# Reading a Binder Interface on a Histidine Phosphatase Family Protein

A tryptophan sits in a loop of this target, offering a broad aromatic face to any partner. Around it lie a leucine, several charged residues and, further off, a proline-containing helix start. The target is a histidine phosphatase family protein from the Bacteroidota/Chlorobiota group, and the binder is a 75-residue minibinder.

Target sequence: MKTLYVVRHAKSAWDDLRLTDKERTLNERGRHDAPMMAKYVAKHHPHPHVLISSTATRAWSTAEEFIDAFDLSKNHVIRTDAIYEAPLTSLLGVVTTIDDEFDKAMLVGHNPGVTELIRYLSGDSFTHMPTCGVVLLTFSHATSWQEIGKGTGSIKAFLYPKMLV

Starting binder: MSEREENLEFLRQLRDKKIEKLARLLRRAERRGYSEIYLDIIRSYIREAPEYFDAVAEDYRENGSFELVDDEFDI

Predicted starting complex, target first:
Amino acid sequence: MKTLYVVRHAKSAWDDLRLTDKERTLNERGRHDAPMMAKYVAKHHPHPHVLISSTATRAWSTAEEFIDAFDLSKNHVIRTDAIYEAPLTSLLGVVTTIDDEFDKAMLVGHNPGVTELIRYLSGDSFTHMPTCGVVLLTFSHATSWQEIGKGTGSIKAFLYPKMLV
Amino acid sequence: MSEREENLEFLRQLRDKKIEKLARLLRRAERRGYSEIYLDIIRSYIREAPEYFDAVAEDYRENGSFELVDDEFDI
């Protein structure tokens, strides 16, 4: 069985309009929500063994909170441009190439890509991922990440900041 | 220009920058053949953002503060 967490980065700042898009940081709300969500997931749900994040600062800052909460080894953390503003095919490429020694993984990315990925993998009519939202997908019949595809997963949990306040 | 007028101008510049980013992403995604689901989400953000930001500006004129934390147009 394979397990994939799909995370949309926490709320970002627009207070410095001269920063590039990749450099935009979390705002105050995002800096509150990211550690809160990371602690909640770590307390109540299985820990991923590998985390793959977009290189964008807002995604990486979100990922850092989950890395800390799960106490993940640096060797099991990947940053890649392949997630940044990525189409479905690129996101599937990231997920299907996860080393099969890992049964549980987390991906931190952006809309629209993460919403599309969740819809594709689950077959669910999932409409929209909120900022710092976390979806837990399980693939009961997959023994390799290469086996995941359209409709092969099930949404086991959908968590977001407003449900915890 | 008053502080109120400067904040409304900043809000308008923020709206325009977000819409410009969405438009650039949409154009690139169309050229690269991204899925219709991906494209339709961006198109919906572009359609909805002007009304959202107009409402934020109106709330600011009335109440003297604004919050952008709940907008979904952040990519």
């Amino acid at each position: 069985m394979k397990t994939l967490y799909v995370v949309r980065h926490a709320k970002s700042a627009w207070d410095d309009l001269r920063l590039t898009d990749k450099e935009r940081t979390l705002n105050e709300r995002g800096r509150h929500d990211a550690p809160m969500m990371a602690k909640y997931v770590a307390k109540h749900h299985p820990h991923p063994h590998v985390l793959i994040s977009s290189t964008a600062t807002r995604a990486w800052s979100t990922a850092e909170e989950f890395i800390d909460a799960f106490d993940l080894s640096k060797n099991h953390v990947i940053r890649t441009d392949a997630i940044y503003e990525a189409p479905l095919t690129s996101l599937l490429g990231v997920v299907t190439t996860i080393d099969d020694e890992f049964d549980k993984a987390m991906l931190v990315g952006h809309n629209p890509g993460v919403t599309e990925l969740i819809r594709y993998l689950s077959g669910d009519s999932f409409t929209h991922m909120p900022t710092c939202g976390v979806v837990l997908l399980t693939f009961s019949h997959a023994t390799s990440w290469q086996e995941i595809g359209k409709g092969t997963g099930s949404i086991k949990a959908f968590l977001y900041p407003k449900m915890l306040v | 220009m008053s502080e109120r007028e400067e904040n409304l101008e900043f809000l308008r510049q923020l709206r325009d920058k977000k819409i410009e980013k969405l438009a650039r992403l949409l154009r690139r995604a169309e050229r690269r053949g991204y899925s219709e689901i991906y494209l339709d989400i961006i198109r919906s953000y572009i359609r909805e953002a002007p009304e959202y930001f107009d409402a934020v500006a109106e709330d600011y004129r009335e109440n003297g503060s604004f919050e952008l934390v709940d907008d979904e147009f952040d990519i």

Everything said here about structure and effect is what a prediction model expects, not a measurement, and real binding may differ.

The tryptophan is Trp14. In the starting design, helix 1 of the binder lays Leu14, Lys18 and Lys21 against it, while Lys21 also pairs with target Asp21. Further along, binder Arg28 forms a salt bridge with target Glu85. Helix 2 covers target Pro112 with Tyr38, Ile41 and Ile42, and the C-terminal tail reaches target Arg8, Lys11, Ser12 and Arg24. Each design below changes the current lead, which at first is this starting binder.

## I37N/I41L

This design swaps two helix 2 residues and is expected to reduce affinity greatly, so the lead stays. Ile37 packs on target Glu116, but Asn37 holds no steady contact. Leu41 keeps Pro112 and loses Thr115. Nearby, Tyr34 drops its hydrogen bond to the backbone of Glu85. A likely factor is the greasy surface lost when isoleucine becomes polar asparagine.

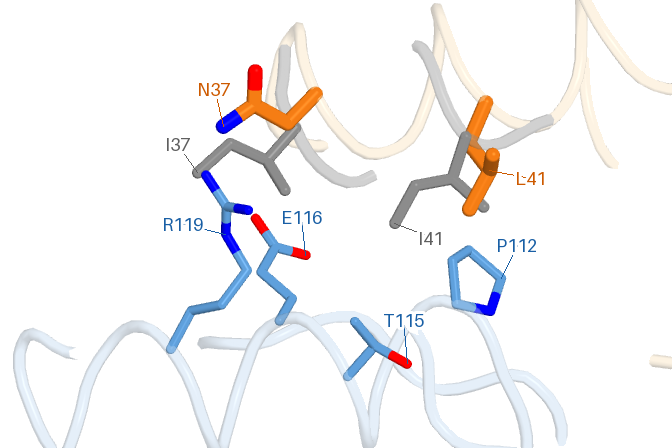
I37N and I41L near target Pro112, Thr115, Glu116 and Arg119, with old side chains gray, new ones orange and target residues blue. Throughout, dashed lines are the polar contacts of just the one model drawn; a bond that most other predictions lack is treated as absent in the text.

## Y38E/Y45F

Both swaps lie in helix 2, and the design falls far behind in the prediction; neither is kept. In the lead, Tyr38 packs on target Pro112 and Gly113 and hydrogen-bonds to the backbone of Glu85, while Tyr45 only grazes Asn111 and His128. The model settles on no reliable placement for the new design, so there are no new contacts to read. One plausible problem is Glu38's negative charge near target Glu85 and Glu116.

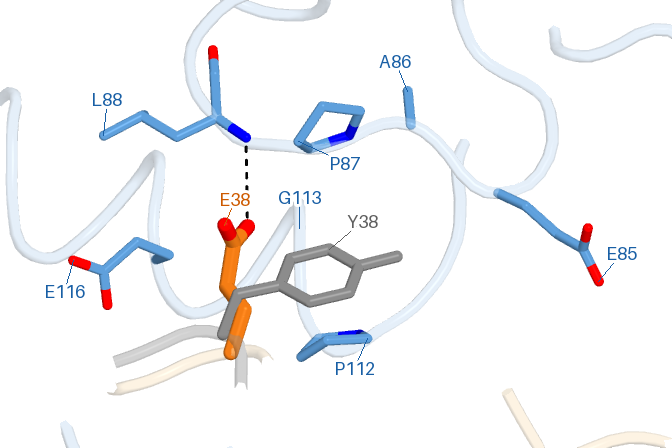
Y38E beside target Glu85, Pro112 and Glu116.

## R28Y/I42F

One swap falls in helix 1, the other in helix 2, and together they are expected to reduce affinity sharply. The lead is unchanged. Its Arg28 forms a salt bridge with target Glu85, and its Ile42 packs on Pro112. Again the model gives no trustworthy arrangement to compare. Tyrosine cannot replace arginine's positive charge, which may matter beside Glu85, but the two swaps cannot be separated.

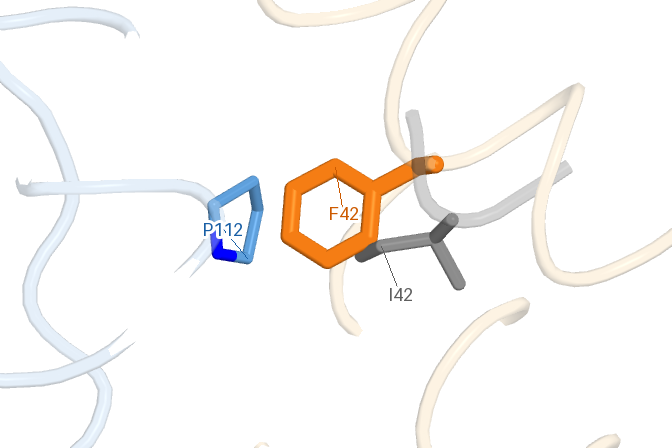
I42F beside target Pro112.

## R32E/F73M

This pair, one swap in helix 1 and one in the tail, comes out ahead in the prediction and becomes the current lead. Neither position steadily touches the target before or after. The changes appear elsewhere: Leu14 adds packing on target Leu17, and Asp71 gains a salt bridge with Lys11, while Ile37 lets go of Glu116 and Tyr38 loses its hydrogen bond to Glu85. The contacts do not show how the swaps bring this about.

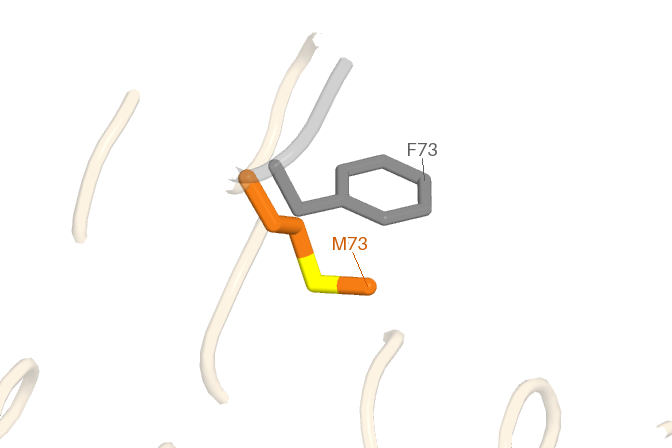
F73M in the binder's tail, with no target residue close enough to be drawn.

## K17M/K21N

Two helix 1 lysines are swapped, and predicted affinity hardly moves, so the lead stays. Lys17 packs on target Leu17 and hydrogen-bonds to its backbone; Met17 gives up that bond but packs on both Trp14 and Leu17. Lys21 has a salt bridge with Asp21, yet it also sits near the positive Arg24 and Arg58. Asn21 merely brushes Asp21. Losing the attraction and the repulsion together may roughly cancel.

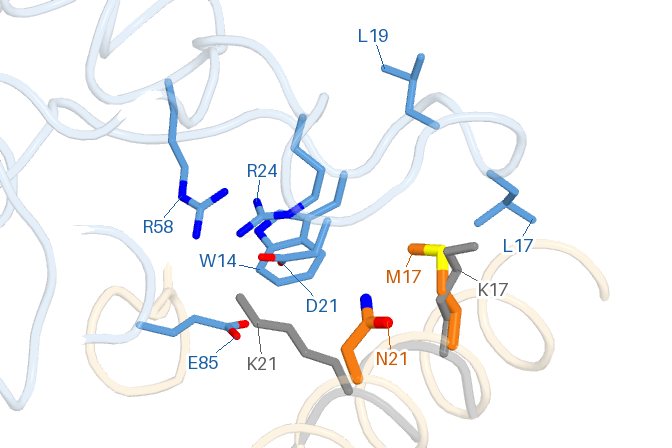
K17M and K21N near target Trp14, Leu17, Asp21, Arg24 and Arg58.

## K21E/D71P

With one swap in helix 1 and one in the tail, this design is predicted to be on a par with the lead, which remains in place. Glu21 still packs on target Asp21, now with like charges facing each other. Pro71 gives up Asp71's links to Arg8, Lys11 and Thr131 but packs on Trp14. That new nonpolar contact may offset part of the loss.

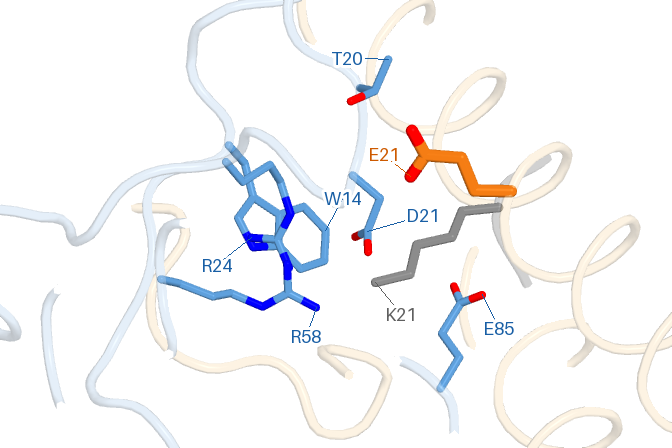
K21E near target Asp21, Arg24 and Arg58.

## L14F/Y34F

The design carrying these swaps, in helix 1 and the loop after it, comes out behind in the prediction and is set aside. Phe14 stays on target Trp14 but leaves Leu17. Phe34 keeps Pro87, losing Ala86 and the hydrogen bond to the backbone of Glu85. Phenylalanine lacks the hydroxyl needed for that bond, a probable part of the cost, though Leu14 changes too.

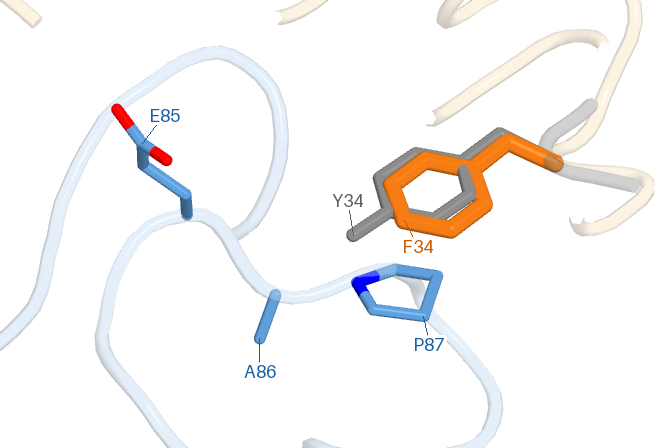
Y34F beside target Glu85, Ala86 and Pro87.

## L14Y/Y34R

The same two positions change again, and a large drop in affinity is expected; the lead holds. Leu14 packs on target Trp14 and Leu17, while Tyr34 serves Glu85, Ala86 and Pro87. No dependable pose emerges for the new pair. Tyrosine is bulkier and more polar than leucine, which may suit Leu14's site poorly, but Arg34 could equally be at fault.

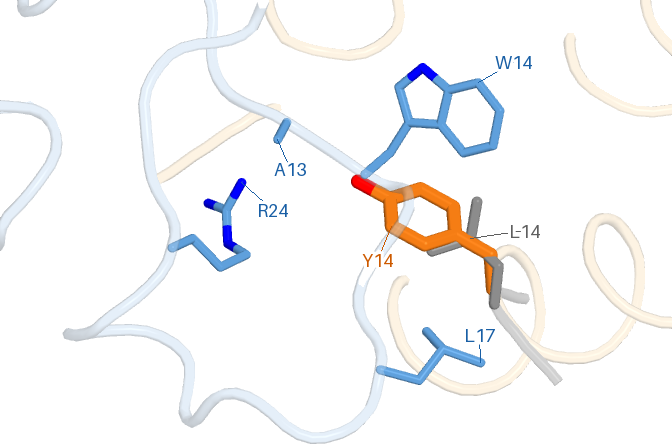
L14Y near target Trp14, Leu17 and Arg24.

## K17E/I37F

This design, with a swap in each helix, is expected to enhance affinity, and both swaps carry forward. Glu17 only skims target Leu17, where Lys17 packed and hydrogen-bonded. Phe37, by contrast, packs on Thr115, Glu116 and Arg119, where the lead's Ile37 had no steady contact. The larger aromatic side chain probably helps by covering more surface, although the pair was not tested apart.

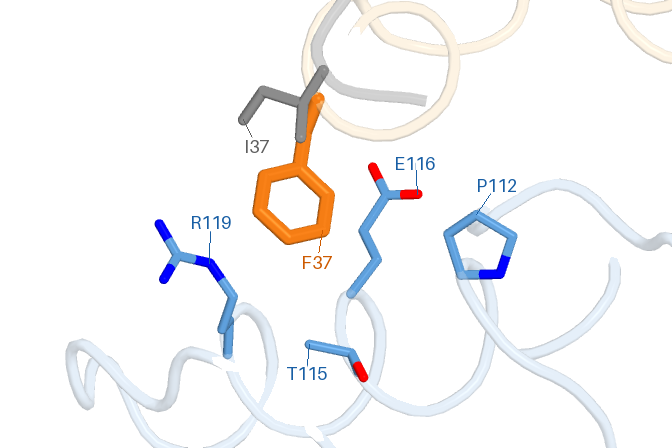
I37F near target Thr115, Glu116 and Arg119.

## E17V/K18Y

Two neighbors in helix 1 are swapped, and the result comes out ahead in the prediction, giving a new current lead with both changes. Val17 touches target Leu17 as lightly as Glu17 did. Tyr18 packs on Trp14, as Lys18 did, and tail residues Leu68 and Val69 now join it there. An aromatic ring is a natural partner for tryptophan, which may explain some of the gain.

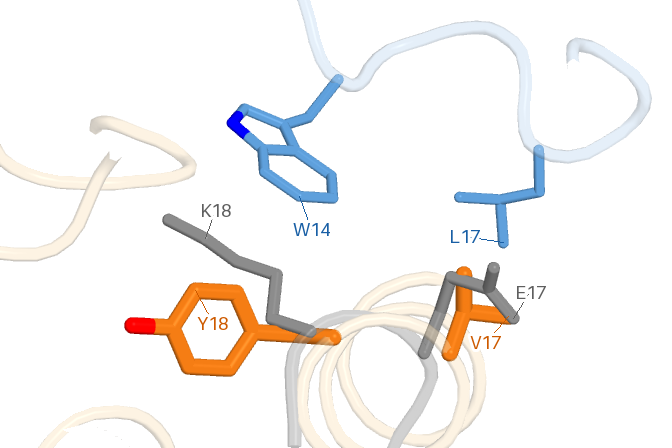
E17V and K18Y near target Trp14 and Leu17.

## Y38F/D71T

Here a helix 2 swap meets a tail swap, and the predicted affinity stays level; the lead is retained. Phe38 packs on target Pro112 just as Tyr38 does. Thr71 loses the salt bridge with Lys11 and the bonds to Arg8 and Thr131, but neighboring Asp70 forms its own salt bridge with Lys11. That substitute negative charge may be why so little changes.

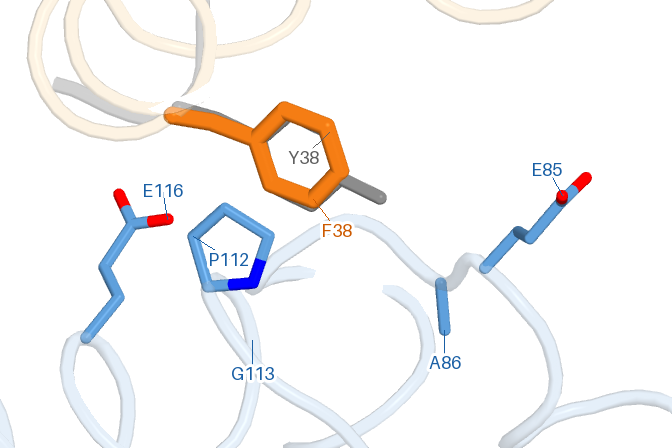
Y38F near target Glu85, Pro112 and Glu116.

## L25I/D74K

A helix 1 swap and a tail swap leave the design about even with the lead, which does not change. Ile25 still packs on target Glu85. Lys74 keeps its backbone hydrogen bond to Arg8 but gives up Ser12, Trp14 and the salt bridge with Arg24, as expected when a negative charge turns positive. Elsewhere, binder Arg24 pairs with target Glu85, and Met73 and Ile75 reach Trp14, which may compensate.

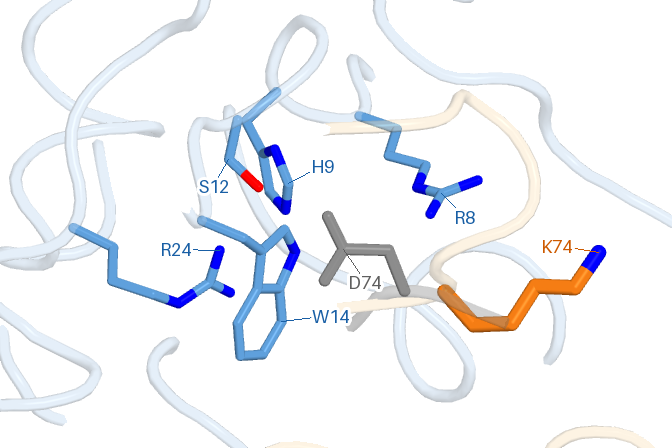
D74K near target Arg8, Ser12, Trp14 and Arg24.

## Q13R/V69E

Neither a gain nor a loss of note is predicted for this helix 1 and tail pair, so the lead stands. Arg13 grazes target Leu17, as Gln13 does. Glu69 loses Val69's packing on Trp14 and its backbone hydrogen bond to Lys11. Asp74 meanwhile leaves Trp14 for Ser12 and Thr131, contacts that may make up the difference.

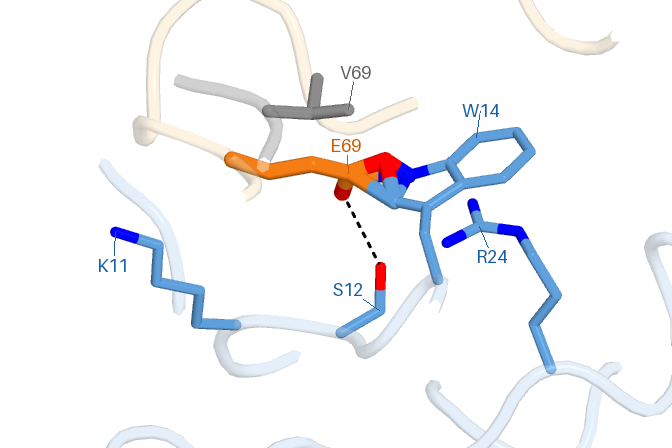
V69E near target Lys11, Trp14 and Arg24.

## F10Y/Y38W

One aromatic residue replaces another in each helix, and the design is expected to reduce affinity; neither swap is kept. Tyr10 keeps Phe10's packing on target Asp15 and Leu17 and adds hydrogen bonds to the backbone of Trp14 and Asp15. Trp38 stays on Pro112 and bonds to the backbone of Ala86. Yet Leu14 leaves Leu17, and Asp74 leaves Trp14. The contacts alone do not settle why the design slips.

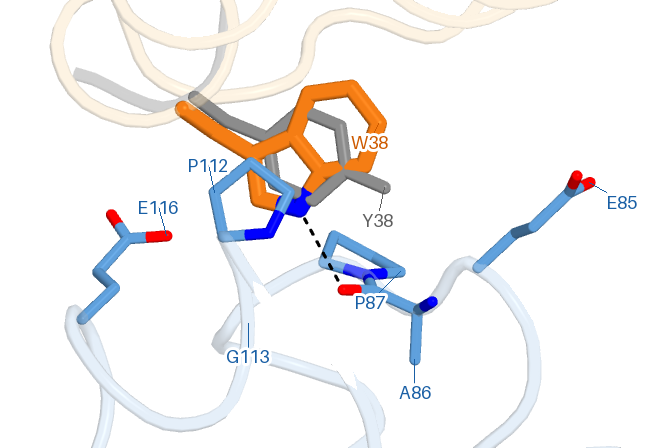
Y38W near target Ala86, Pro112 and Glu116.

## F10V/V69A

Both swaps, in helix 1 and the tail, shrink a nonpolar side chain, and the design comes out behind in the prediction. The lead stays. Val10 has no steady contact, where Phe10 packs on target Asp15 and Leu17. Ala69 keeps its backbone hydrogen bond to Lys11 but no longer covers Trp14, and Leu68 and Asp74 leave Trp14 too. Lost nonpolar surface is the likely reason.

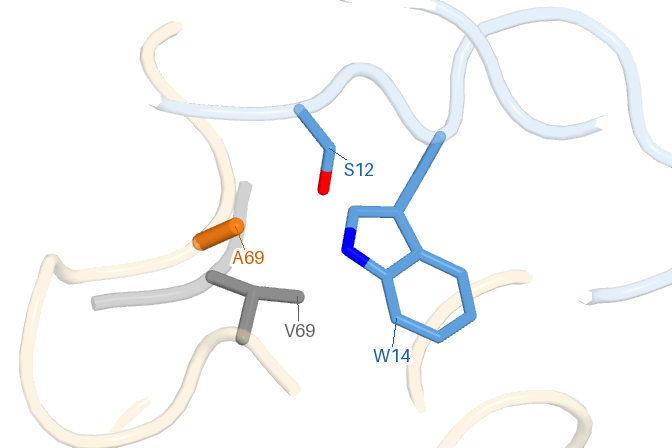
V69A near target Ser12 and Trp14.

## E72L/I75F

These two tail swaps make no clear difference to predicted affinity, and the lead is kept. Leu72 trades target His128 for Trp14. Phe75 keeps its backbone hydrogen bonds to His9 and Arg58 while moving from Asn111 to Trp14. In turn, Leu68 and Val69 leave Trp14, and Lys21 leaves Asp21. New nonpolar contacts on the tryptophan may simply replace old ones.

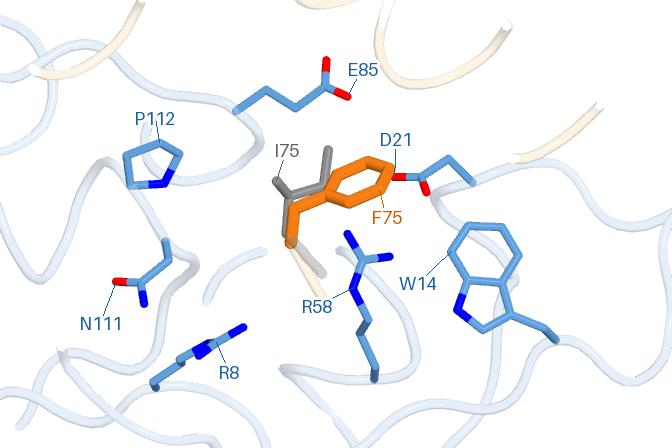
I75F near target Trp14, Arg58 and Asn111.

## The overall best

The best design carries K17V, K18Y, R32E, I37F and F73M, and its predicted affinity is far above that of the starting binder.

Final binder: MSEREENLEFLRQLRDVYIEKLARLLRRAEREGYSEFYLDIIRSYIREAPEYFDAVAEDYRENGSFELVDDEMDI

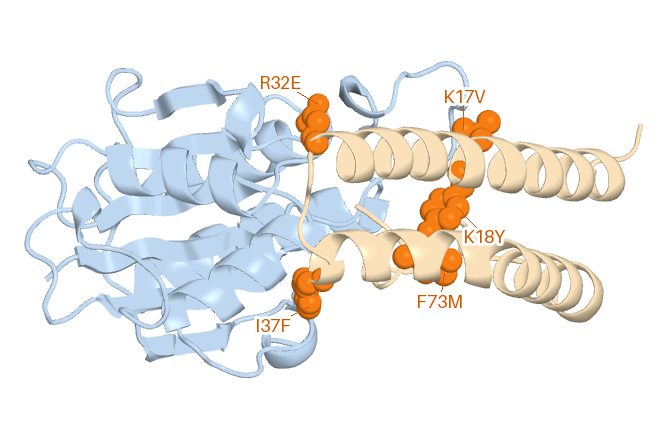
The whole final complex, with the target pale blue, the binder pale orange and the side chains that differ from the start as orange spheres.

## What this target wants from a binder

The predictions favor nonpolar and aromatic cover over target Trp14 and Leu17. Binder position 14 suits leucine, since both designs with an aromatic there fall behind, though position 34 changed alongside. Position 10 seems to want phenylalanine, and position 18 accepts tyrosine. Position 17 is forgiving.

On helix 2, position 37 favors a large nonpolar side chain such as phenylalanine over asparagine. Position 38 tolerates tyrosine or phenylalanine over Pro112; glutamate is best avoided, and tryptophan looks doubtful. Isoleucine at 41 and 42 remains the safer choice.

Near Glu85, keep arginine at 28 and tyrosine at 34, with the caution that neither was tested alone. In the tail, acidic residues at 71 and 74 meet target Lys11 and Arg24, but swaps there cost little because neighbors appear to compensate. Lys21's salt bridge with Asp21 also seems dispensable. Most swaps came in pairs, so these remain leanings to test one at a time.